Sequence changes in a minibinder against a histidine phosphatase family protein

The target is a histidine phosphatase family protein from the Terrabacteria group.

Target sequence: MRYVELRRHTDNQGDQLTPQGAADAEVIGRDGLHPPYAAFVSTGAARATQMLEILRHAAGQDDTPIIPAPGLRSSVENRWREAAKAAGKDADLDAMRAIDPDLVERESLLLGSALRQVVEGLPEGGRALVVGHSPANEAAVLGLAGRVVPPLGKGEGVLLIEDSGDYRVEPLD

Starting binder: MSKIKTFSEILKVKDKDGKIKEVTVSIEYSSLISEEFNKKAHSEYLELVGSKDNIITENQLKSFLFFMRLKILQALDELKQ

A model of the two together, with the target as the first chain:
Amino acid sequence: MRYVELRRHTDNQGDQLTPQGAADAEVIGRDGLHPPYAAFVSTGAARATQMLEILRHAAGQDDTPIIPAPGLRSSVENRWREAAKAAGKDADLDAMRAIDPDLVERESLLLGSALRQVVEGLPEGGRALVVGHSPANEAAVLGLAGRVVPPLGKGEGVLLIEDSGDYRVEPLD
Amino acid sequence: MSKIKTFSEILKVKDKDGKIKEVTVSIEYSSLISEEFNKKAHSEYLELVGSKDNIITENQLKSFLFFMRLKILQALDELKQ
Repeated sequence: MRYVELRRHTDNQGDQLTPQGAADAEVIGRDGLHPPYAAFVSTGAARATQMLEILRHAAGQDDTPIIPAPGLRSSVENRWREAAKAAGKDADLDAMRAIDPDLVERESLLLGSALRQVVEGLPEGGRALVVGHSPANEAAVLGLAGRVVPPLGKGEGVLLIEDSGDYRVEPLD
Repeated sequence: MSKIKTFSEILKVKDKDGKIKEVTVSIEYSSLISEEFNKKAHSEYLELVGSKDNIITENQLKSFLFFMRLKILQALDELKQ
């Protein structure tokens, strides 16, 4: 089996974590990790990389690099913003699909492929810690595992489990 | 027809005691991926970890394998599109 912990970054202002976002990342580092990690993967956004720096330090793995994977970030974030506005507060991907079906279809294929590459790069039994964005994380899960998950709040995530080419999704405490 | 090739490199790996060993790594890859691509990805990794004199830690060696596999998988997916 191979494992991916996929989290949304904590509280931010622009491309930086806030002091509260950093504090929340430290709580996750104490209580929410399952080290050792074979990989730490950021989208390349500073807010994602900053969260991973905190989590990596908490895992005791400071000499393991944070690897940027920009394919885990949507290139059409403005289009996602417009779909979310039209779908309403707390909209999931089913609601956004009703507004812009081509967006959800194409983006879940692209983001799902980027997430599959992370899984397939892992050794057997390996675990990756990945920090990204909402709703790109949820779209990646839809594309890879065929699951519509509830919207992720800041710092929240899912556990993706690969077993012999089959994927399942579980809550990440 | 694509074939399987092997990319082999000798890496200098420093353990926690400061002892440096040479480790040969071999990564199988599709002949659709060039040897130049693999050499470029190797150089990108050394820059990413801030390697001095091409020396890496044992944990950085494990990550190198993940990094190279990820780069190869990304390149193959781009070719299929």

All structures and outcomes here are computed predictions, and none has been checked by experiment.

Round 1 makes three swaps in the starting binder: S to K at position 63, L to M at position 70 and L to G at position 73. With these applied, predicted binding is greatly reduced. All three sit in the binder's second helix, where S63 lies against target P65, L70 against target Q117 and V118, and L73 against target Q117 and E120. The variant cannot be placed reliably, so there are no new contacts to compare. Glycine removes a side chain and tends to loosen helices, and lysine may crowd the surface, but the effects can't be separated. The starting design remains the template, the best design so far, on which the next round is built.

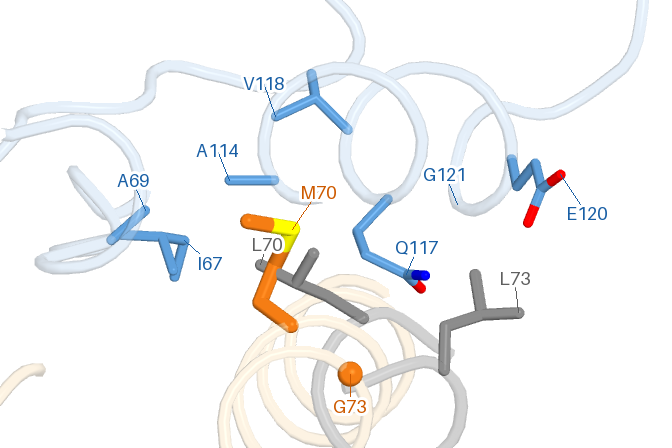
L to M at position 70 and L to G at position 73 near target Q117, V118 and E120, with old side chains gray, new ones orange and target residues blue. Only one of the repeated predictions is pictured each time, with dashes for its possible hydrogen bonds; the text goes by what most predictions agree on, which may be fewer bonds.

Round 2 swaps K to P at position 62 and L to I at position 65. Applied to this binder, the pair is predicted to benefit binding. Neither old residue keeps a consistent contact, whereas P62 rests on target A38 and I65 grazes target G121. Binder R69 also gains a hydrogen bond to the backbone of target L122, although binder D77 loses its bonds to target S113 and Q117, and binder S63 eases away from target P65. A compact proline ring plausibly suits the small, nonpolar alanine, but neither swap is tested alone. Both enter the template.

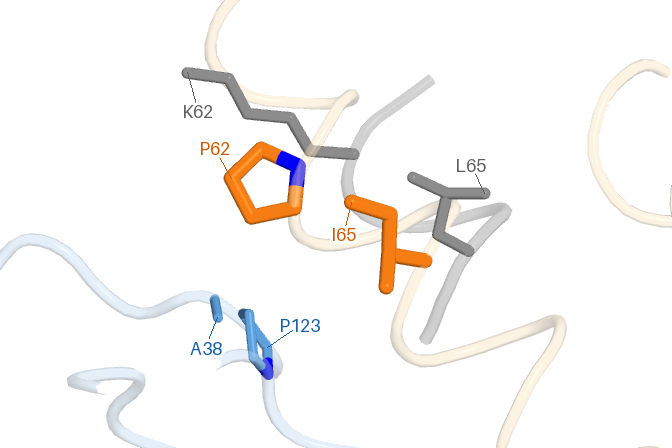
K to P at position 62 and L to I at position 65, with target A38 and P123.

Round 3 swaps L to M at position 48, F to Y at position 67 and L to F at position 70. Should these be made, recognition of the target is expected to improve. In the first helix, M48 keeps the leucine's contact with target P65 and also reaches target I67. Binder Y67 lies against that same isoleucine, as the phenylalanine did. At position 70, the template's leucine meets only target Q117, while F70 spreads across target I67, A69, Q117 and V118. Fuller coverage of this largely hydrophobic patch is the likely explanation. All three swaps are carried forward.

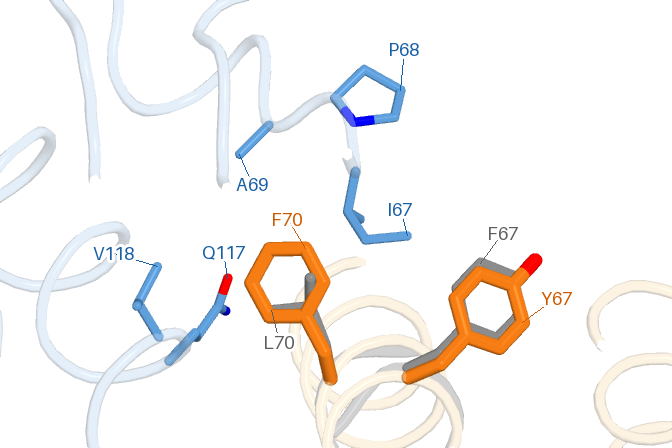
L to F at position 70 and F to Y at position 67, with target I67, A69, Q117 and V118.

Round 4 swaps Y to L at position 45, P to M at position 62 and Y to F at position 67. Incorporating them is predicted to reduce affinity sharply. Binder Y45 sits against target P65, which L45 only brushes. M62 still meets target A38 and extends to target P123, and F67 keeps the contact with target I67. Binder S63 even gains a hydrogen bond to the backbone of target A38. Aromatic rings stack well on proline, so losing the ring at 45 may be costly, as may losing the rigid proline at 62. The template stays.

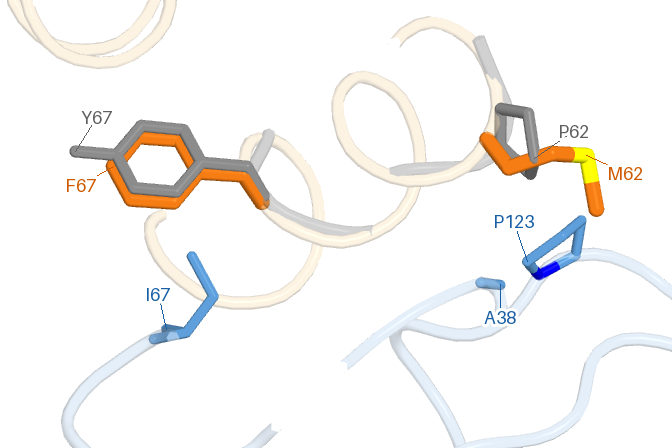
P to M at position 62 and Y to F at position 67, with target A38, I67 and P123.

Round 5 swaps Y to F at position 45, N to P at position 59 and Q to N at position 74. The combination is unfavorable for predicted binding. F45 still covers target P65, and N74 forms a hydrogen bond to target Q117, which the glutamine hardly reached. Binder N59, however, lies against target D63 and hydrogen bonds to it, while P59 merely grazes target T64. Binder T57 also loses its packing against that aspartate. Proline has no hydrogen bond donor to offer, which makes position 59 the likeliest cause. None of these is kept.

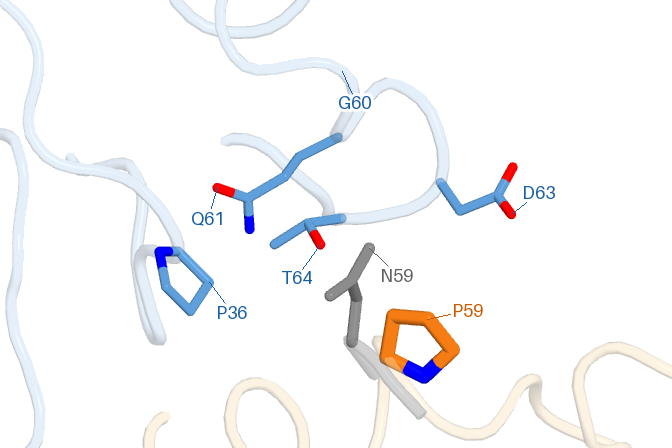
N to P at position 59, with target Q61, D63 and T64.

Round 6 swaps D to G at position 53 and Y to F at position 67. With both applied, binding is presumably maintained, as the prediction hardly moves. Position 53 is in a binder loop that stays clear of the target, and either ring at 67 rests on target I67. The tyrosine hydroxyl therefore looks dispensable, which points to positions 48 and 70 for the gain in round 3, and to 45 and 62 for the loss in round 4. The template is unchanged.

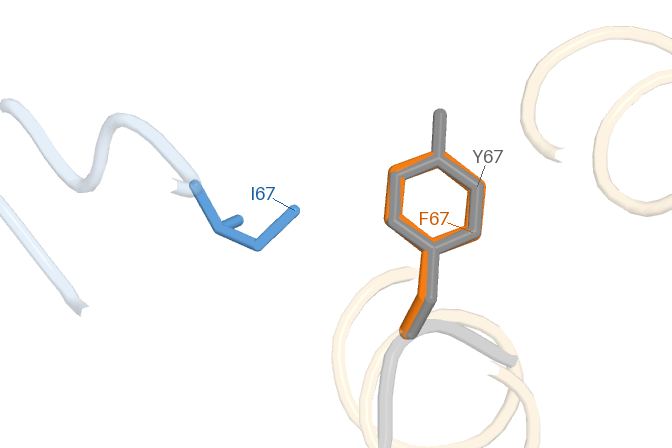
Y to F at position 67, with target I67.

Round 7 swaps S to A at position 63 and I to V at position 72. Applied to the template, these are predicted to be strongly detrimental to binding. Binder S63 lightly touches target A38, T64 and P65, while A63 settles against that proline and forms a backbone hydrogen bond with target A38. Binder N59 gains a backbone bond to target T64, and binder D77 gains a hydrogen bond to target S113 and a salt bridge with target R116. Position 72 has no lasting contact in either form. These contacts don't explain the drop, and both swaps are discarded.

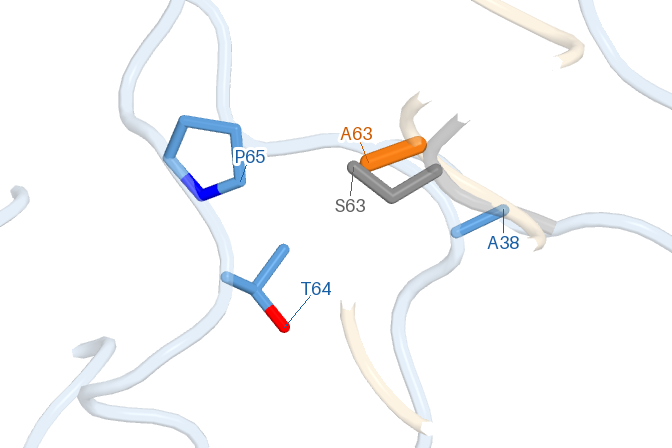
S to A at position 63, with target A38, T64 and P65.

Round 8 swaps S to T at position 8 and V to E at position 23. Should these be made, predicted recognition continues essentially unaltered. They lie in the binder's first and second strands, away from the target before and after, so even the added charge has no partner across the interface. The template is retained.

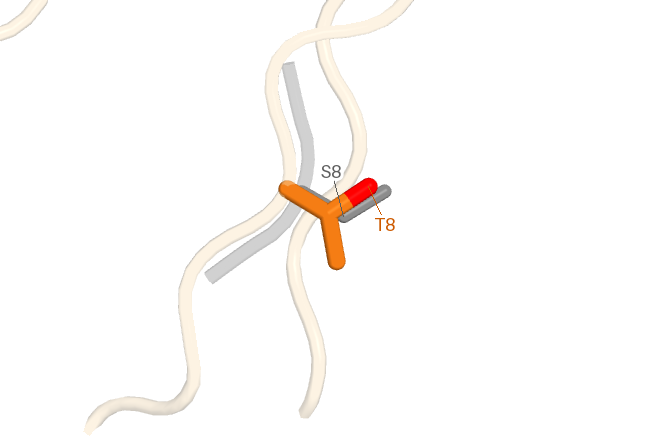
S to T at position 8, with no target residue close enough to draw.

Round 9 again swaps S to T at position 8, now with S to N at position 26. Incorporating the pair is not expected to alter affinity appreciably. Both exchange one small polar residue for another on strands that don't engage the target. Neither is adopted.

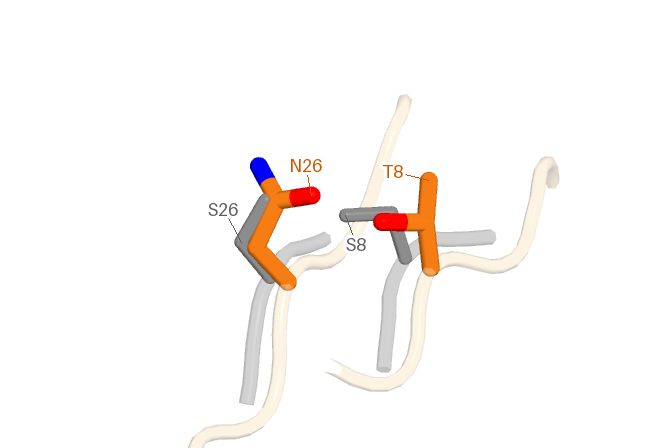
S to T at position 8 and S to N at position 26, with no target residue near enough to show.

Round 10 swaps Y to F at position 67 and E to L at position 78. This pair is neutral for predicted binding. F67 once more preserves the contact with target I67, and position 78, far along the second helix, stays off the target as either residue. The template keeps Y67 and E78.

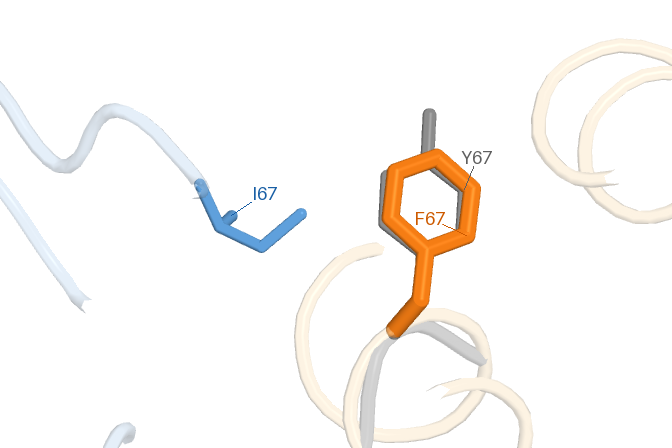
Y to F at position 67, beside target I67.

Round 11 swaps K to N at position 19, S to A at position 43 and S to A at position 63. With these applied, modelled binding stays about level. Positions 19 and 43 are out of contact, and A63 skims target A38, T64 and P65 just as the serine does. Binder D77 picks up hydrogen bonds to target S113 and Q117 and a salt bridge with target R116, to no evident benefit. Since alanine at 63 is tolerated here, round 7 may reflect the valine at 72, perhaps through the binder's own packing, or that particular combination. The template stands.

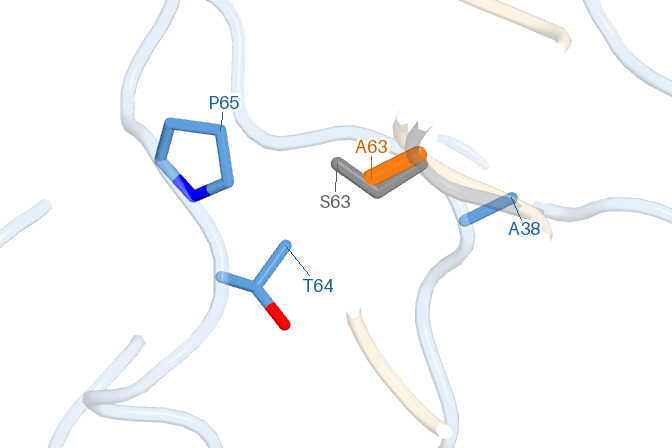
S to A at position 63, beside target A38, T64 and P65.

Round 12 swaps F to M at position 66, R to Q at position 69 and F to L at position 70. Applied together, they are predicted to be highly detrimental to binding. Binder F66 spans target A39, V41, I67, V118, G121 and L122, and M66 lets go of the valine at 41 and the isoleucine. L70 retains only target Q117. Q69 avoids the arginine's proximity to the like-charged target R2, and bonds to the backbone of target G121 instead of L122. Binder M48 also loses target I67, and binder N59 loses its bond to target D63. Removing both rings probably leaves the hydrophobic patch poorly covered. The template is left as it is.

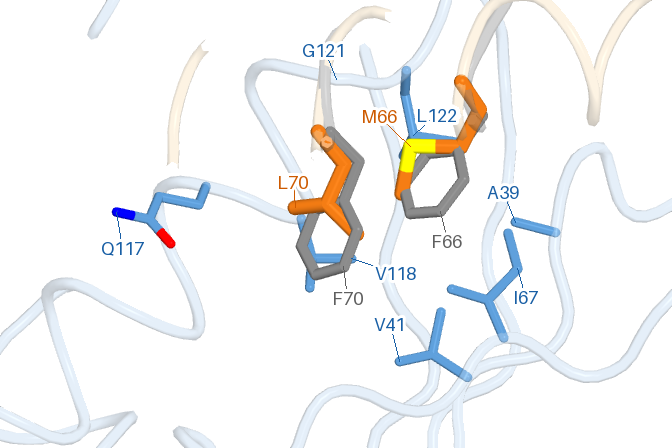
F to M at position 66 and F to L at position 70, with target V41, I67, Q117 and V118.

Round 13 swaps V to M at position 49, S to Q at position 63 and R to H at position 69. Should these be made, recognition is expected to deteriorate markedly. M49 adds target D63 to the valine's contact with target P65, and Q63 presses on target T64 and P65 where serine only skims them. H69 stays against target G121 but lacks the bond to the target L122 backbone. Meanwhile, binder M48 loses target I67, and the hold of binder T57 and N59 on target D63 weakens. The bulkier residues may be nudging their neighbors out of place, though the lost bond at 69 could also matter. Nothing is carried forward.

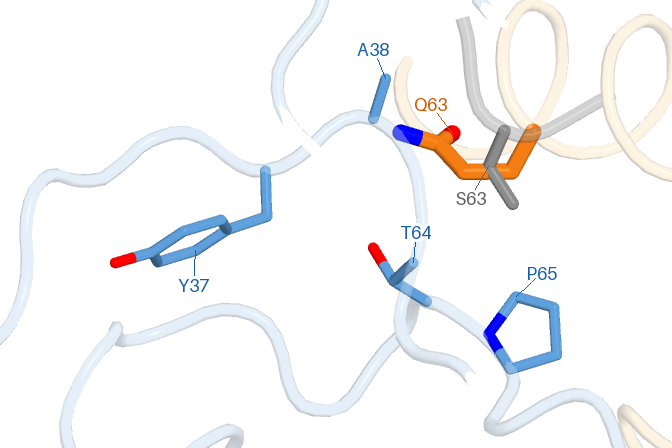
S to Q at position 63, with target A38, T64 and P65.

Round 14 swaps S to V at position 63 and I to E at position 65. Incorporating them is predicted to lower affinity substantially. V63 sits more firmly against target A38, T64 and P65, yet binder M48 again loses target I67, and binder T57 lets go of target D63. Binder I65, which in the current template rests on target P123, becomes a glutamate that only brushes that proline and target G121. Crowding at 63 and a charge beside a nonpolar surface are both plausible causes. The template stays.

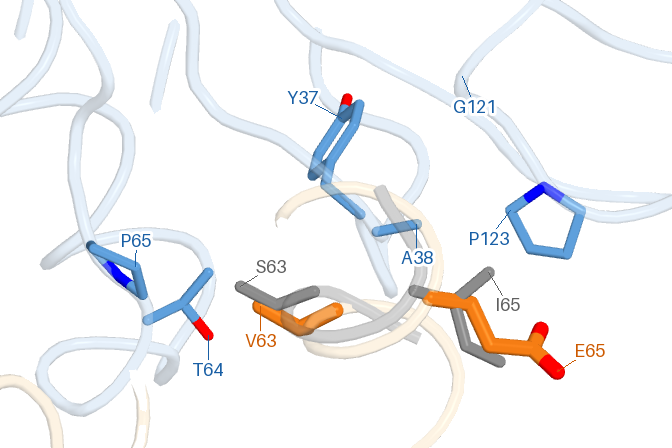
S to V at position 63 and I to E at position 65, with target A38, T64, P65 and P123.

Round 15 swaps Q to E at position 60, F to K at position 70 and Q to K at position 74. The set is very unfavorable for predicted binding. No dependable bound arrangement emerges, so only the old contacts can guide us. Binder Q60 donates a hydrogen bond to the backbone of target D63, which glutamate would not normally do, and the new negative charge would lie near that aspartate. Lysine at 70 puts a charge where the ring covers target I67, A69 and V118, while binder Q74 has only a faint contact with target Q117 to lose. These swaps are dropped.

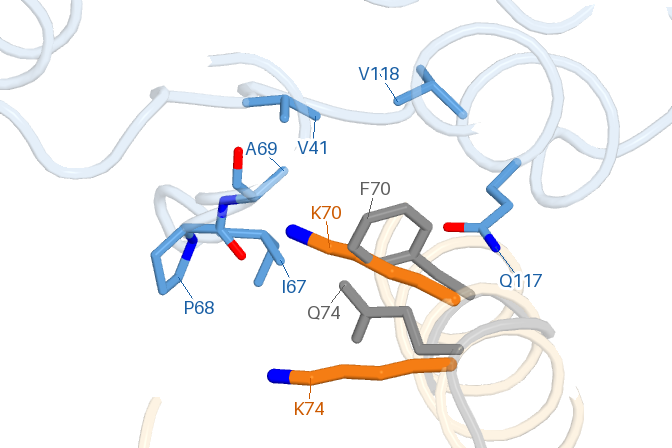
F to K at position 70 and Q to K at position 74, laid onto the earlier design's pose, with target I67, A69, Q117 and V118.

Round 16 swaps E to K at position 9 and N to M at position 38. With these applied, predicted binding is essentially maintained. Neither the charge reversal in the binder's first strand nor the methionine in its first helix makes a consistent contact with the target, and the template is unchanged.

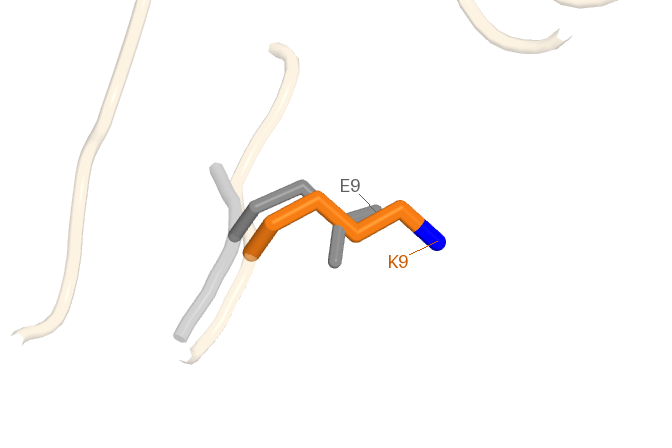
E to K at position 9, with no target residue within drawing range.

The best design overall is the template from round 3, which has a confidently modelled interface and is predicted to bind better than the start. It carries L to M at position 48, K to P at position 62, L to I at position 65, F to Y at position 67 and L to F at position 70.

Final binder: MSKIKTFSEILKVKDKDGKIKEVTVSIEYSSLISEEFNKKAHSEYLEMVGSKDNIITENQLPSFIFYMRFKILQALDELKQ

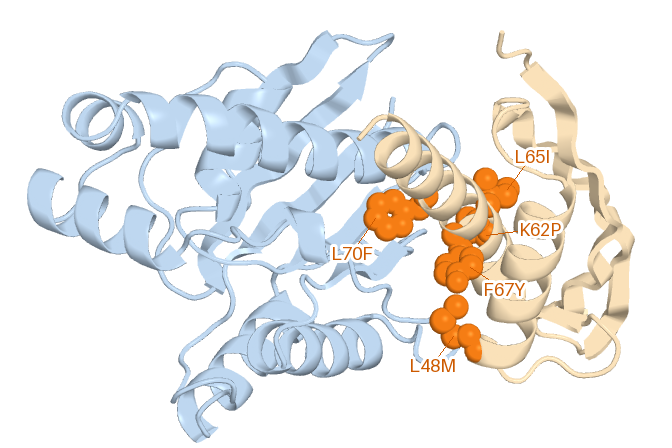
The final complex, with the target pale blue, the binder pale orange and side chains that differ from the start as orange spheres.

For this target, the predictions favor broad coverage of the hydrophobic patch around its V41, I67 and V118. That means phenylalanines at binder positions 66 and 70, either aromatic ring at 67, and methionine at 48. Binder Y45 and V49 cover target P65, while P62, I65 and L73 supply nonpolar contacts around the edges. Polar groups are favored where they have partners, with binder T57, N59 and Q60 bonding to target D63, and binder R69 to the backbone of target L122.

The predictions also favor a small residue at binder position 63, either serine or alanine. They argue against charges at 60, 65 or 70, proline at 59, losing the rings at 45, 66 or 70, and trimming 72 or 73, although each of these warnings comes from swaps made in combination. The swaps tried on the binder's first two strands make little difference, and extra polar contacts from binder D77 bring no predicted gain.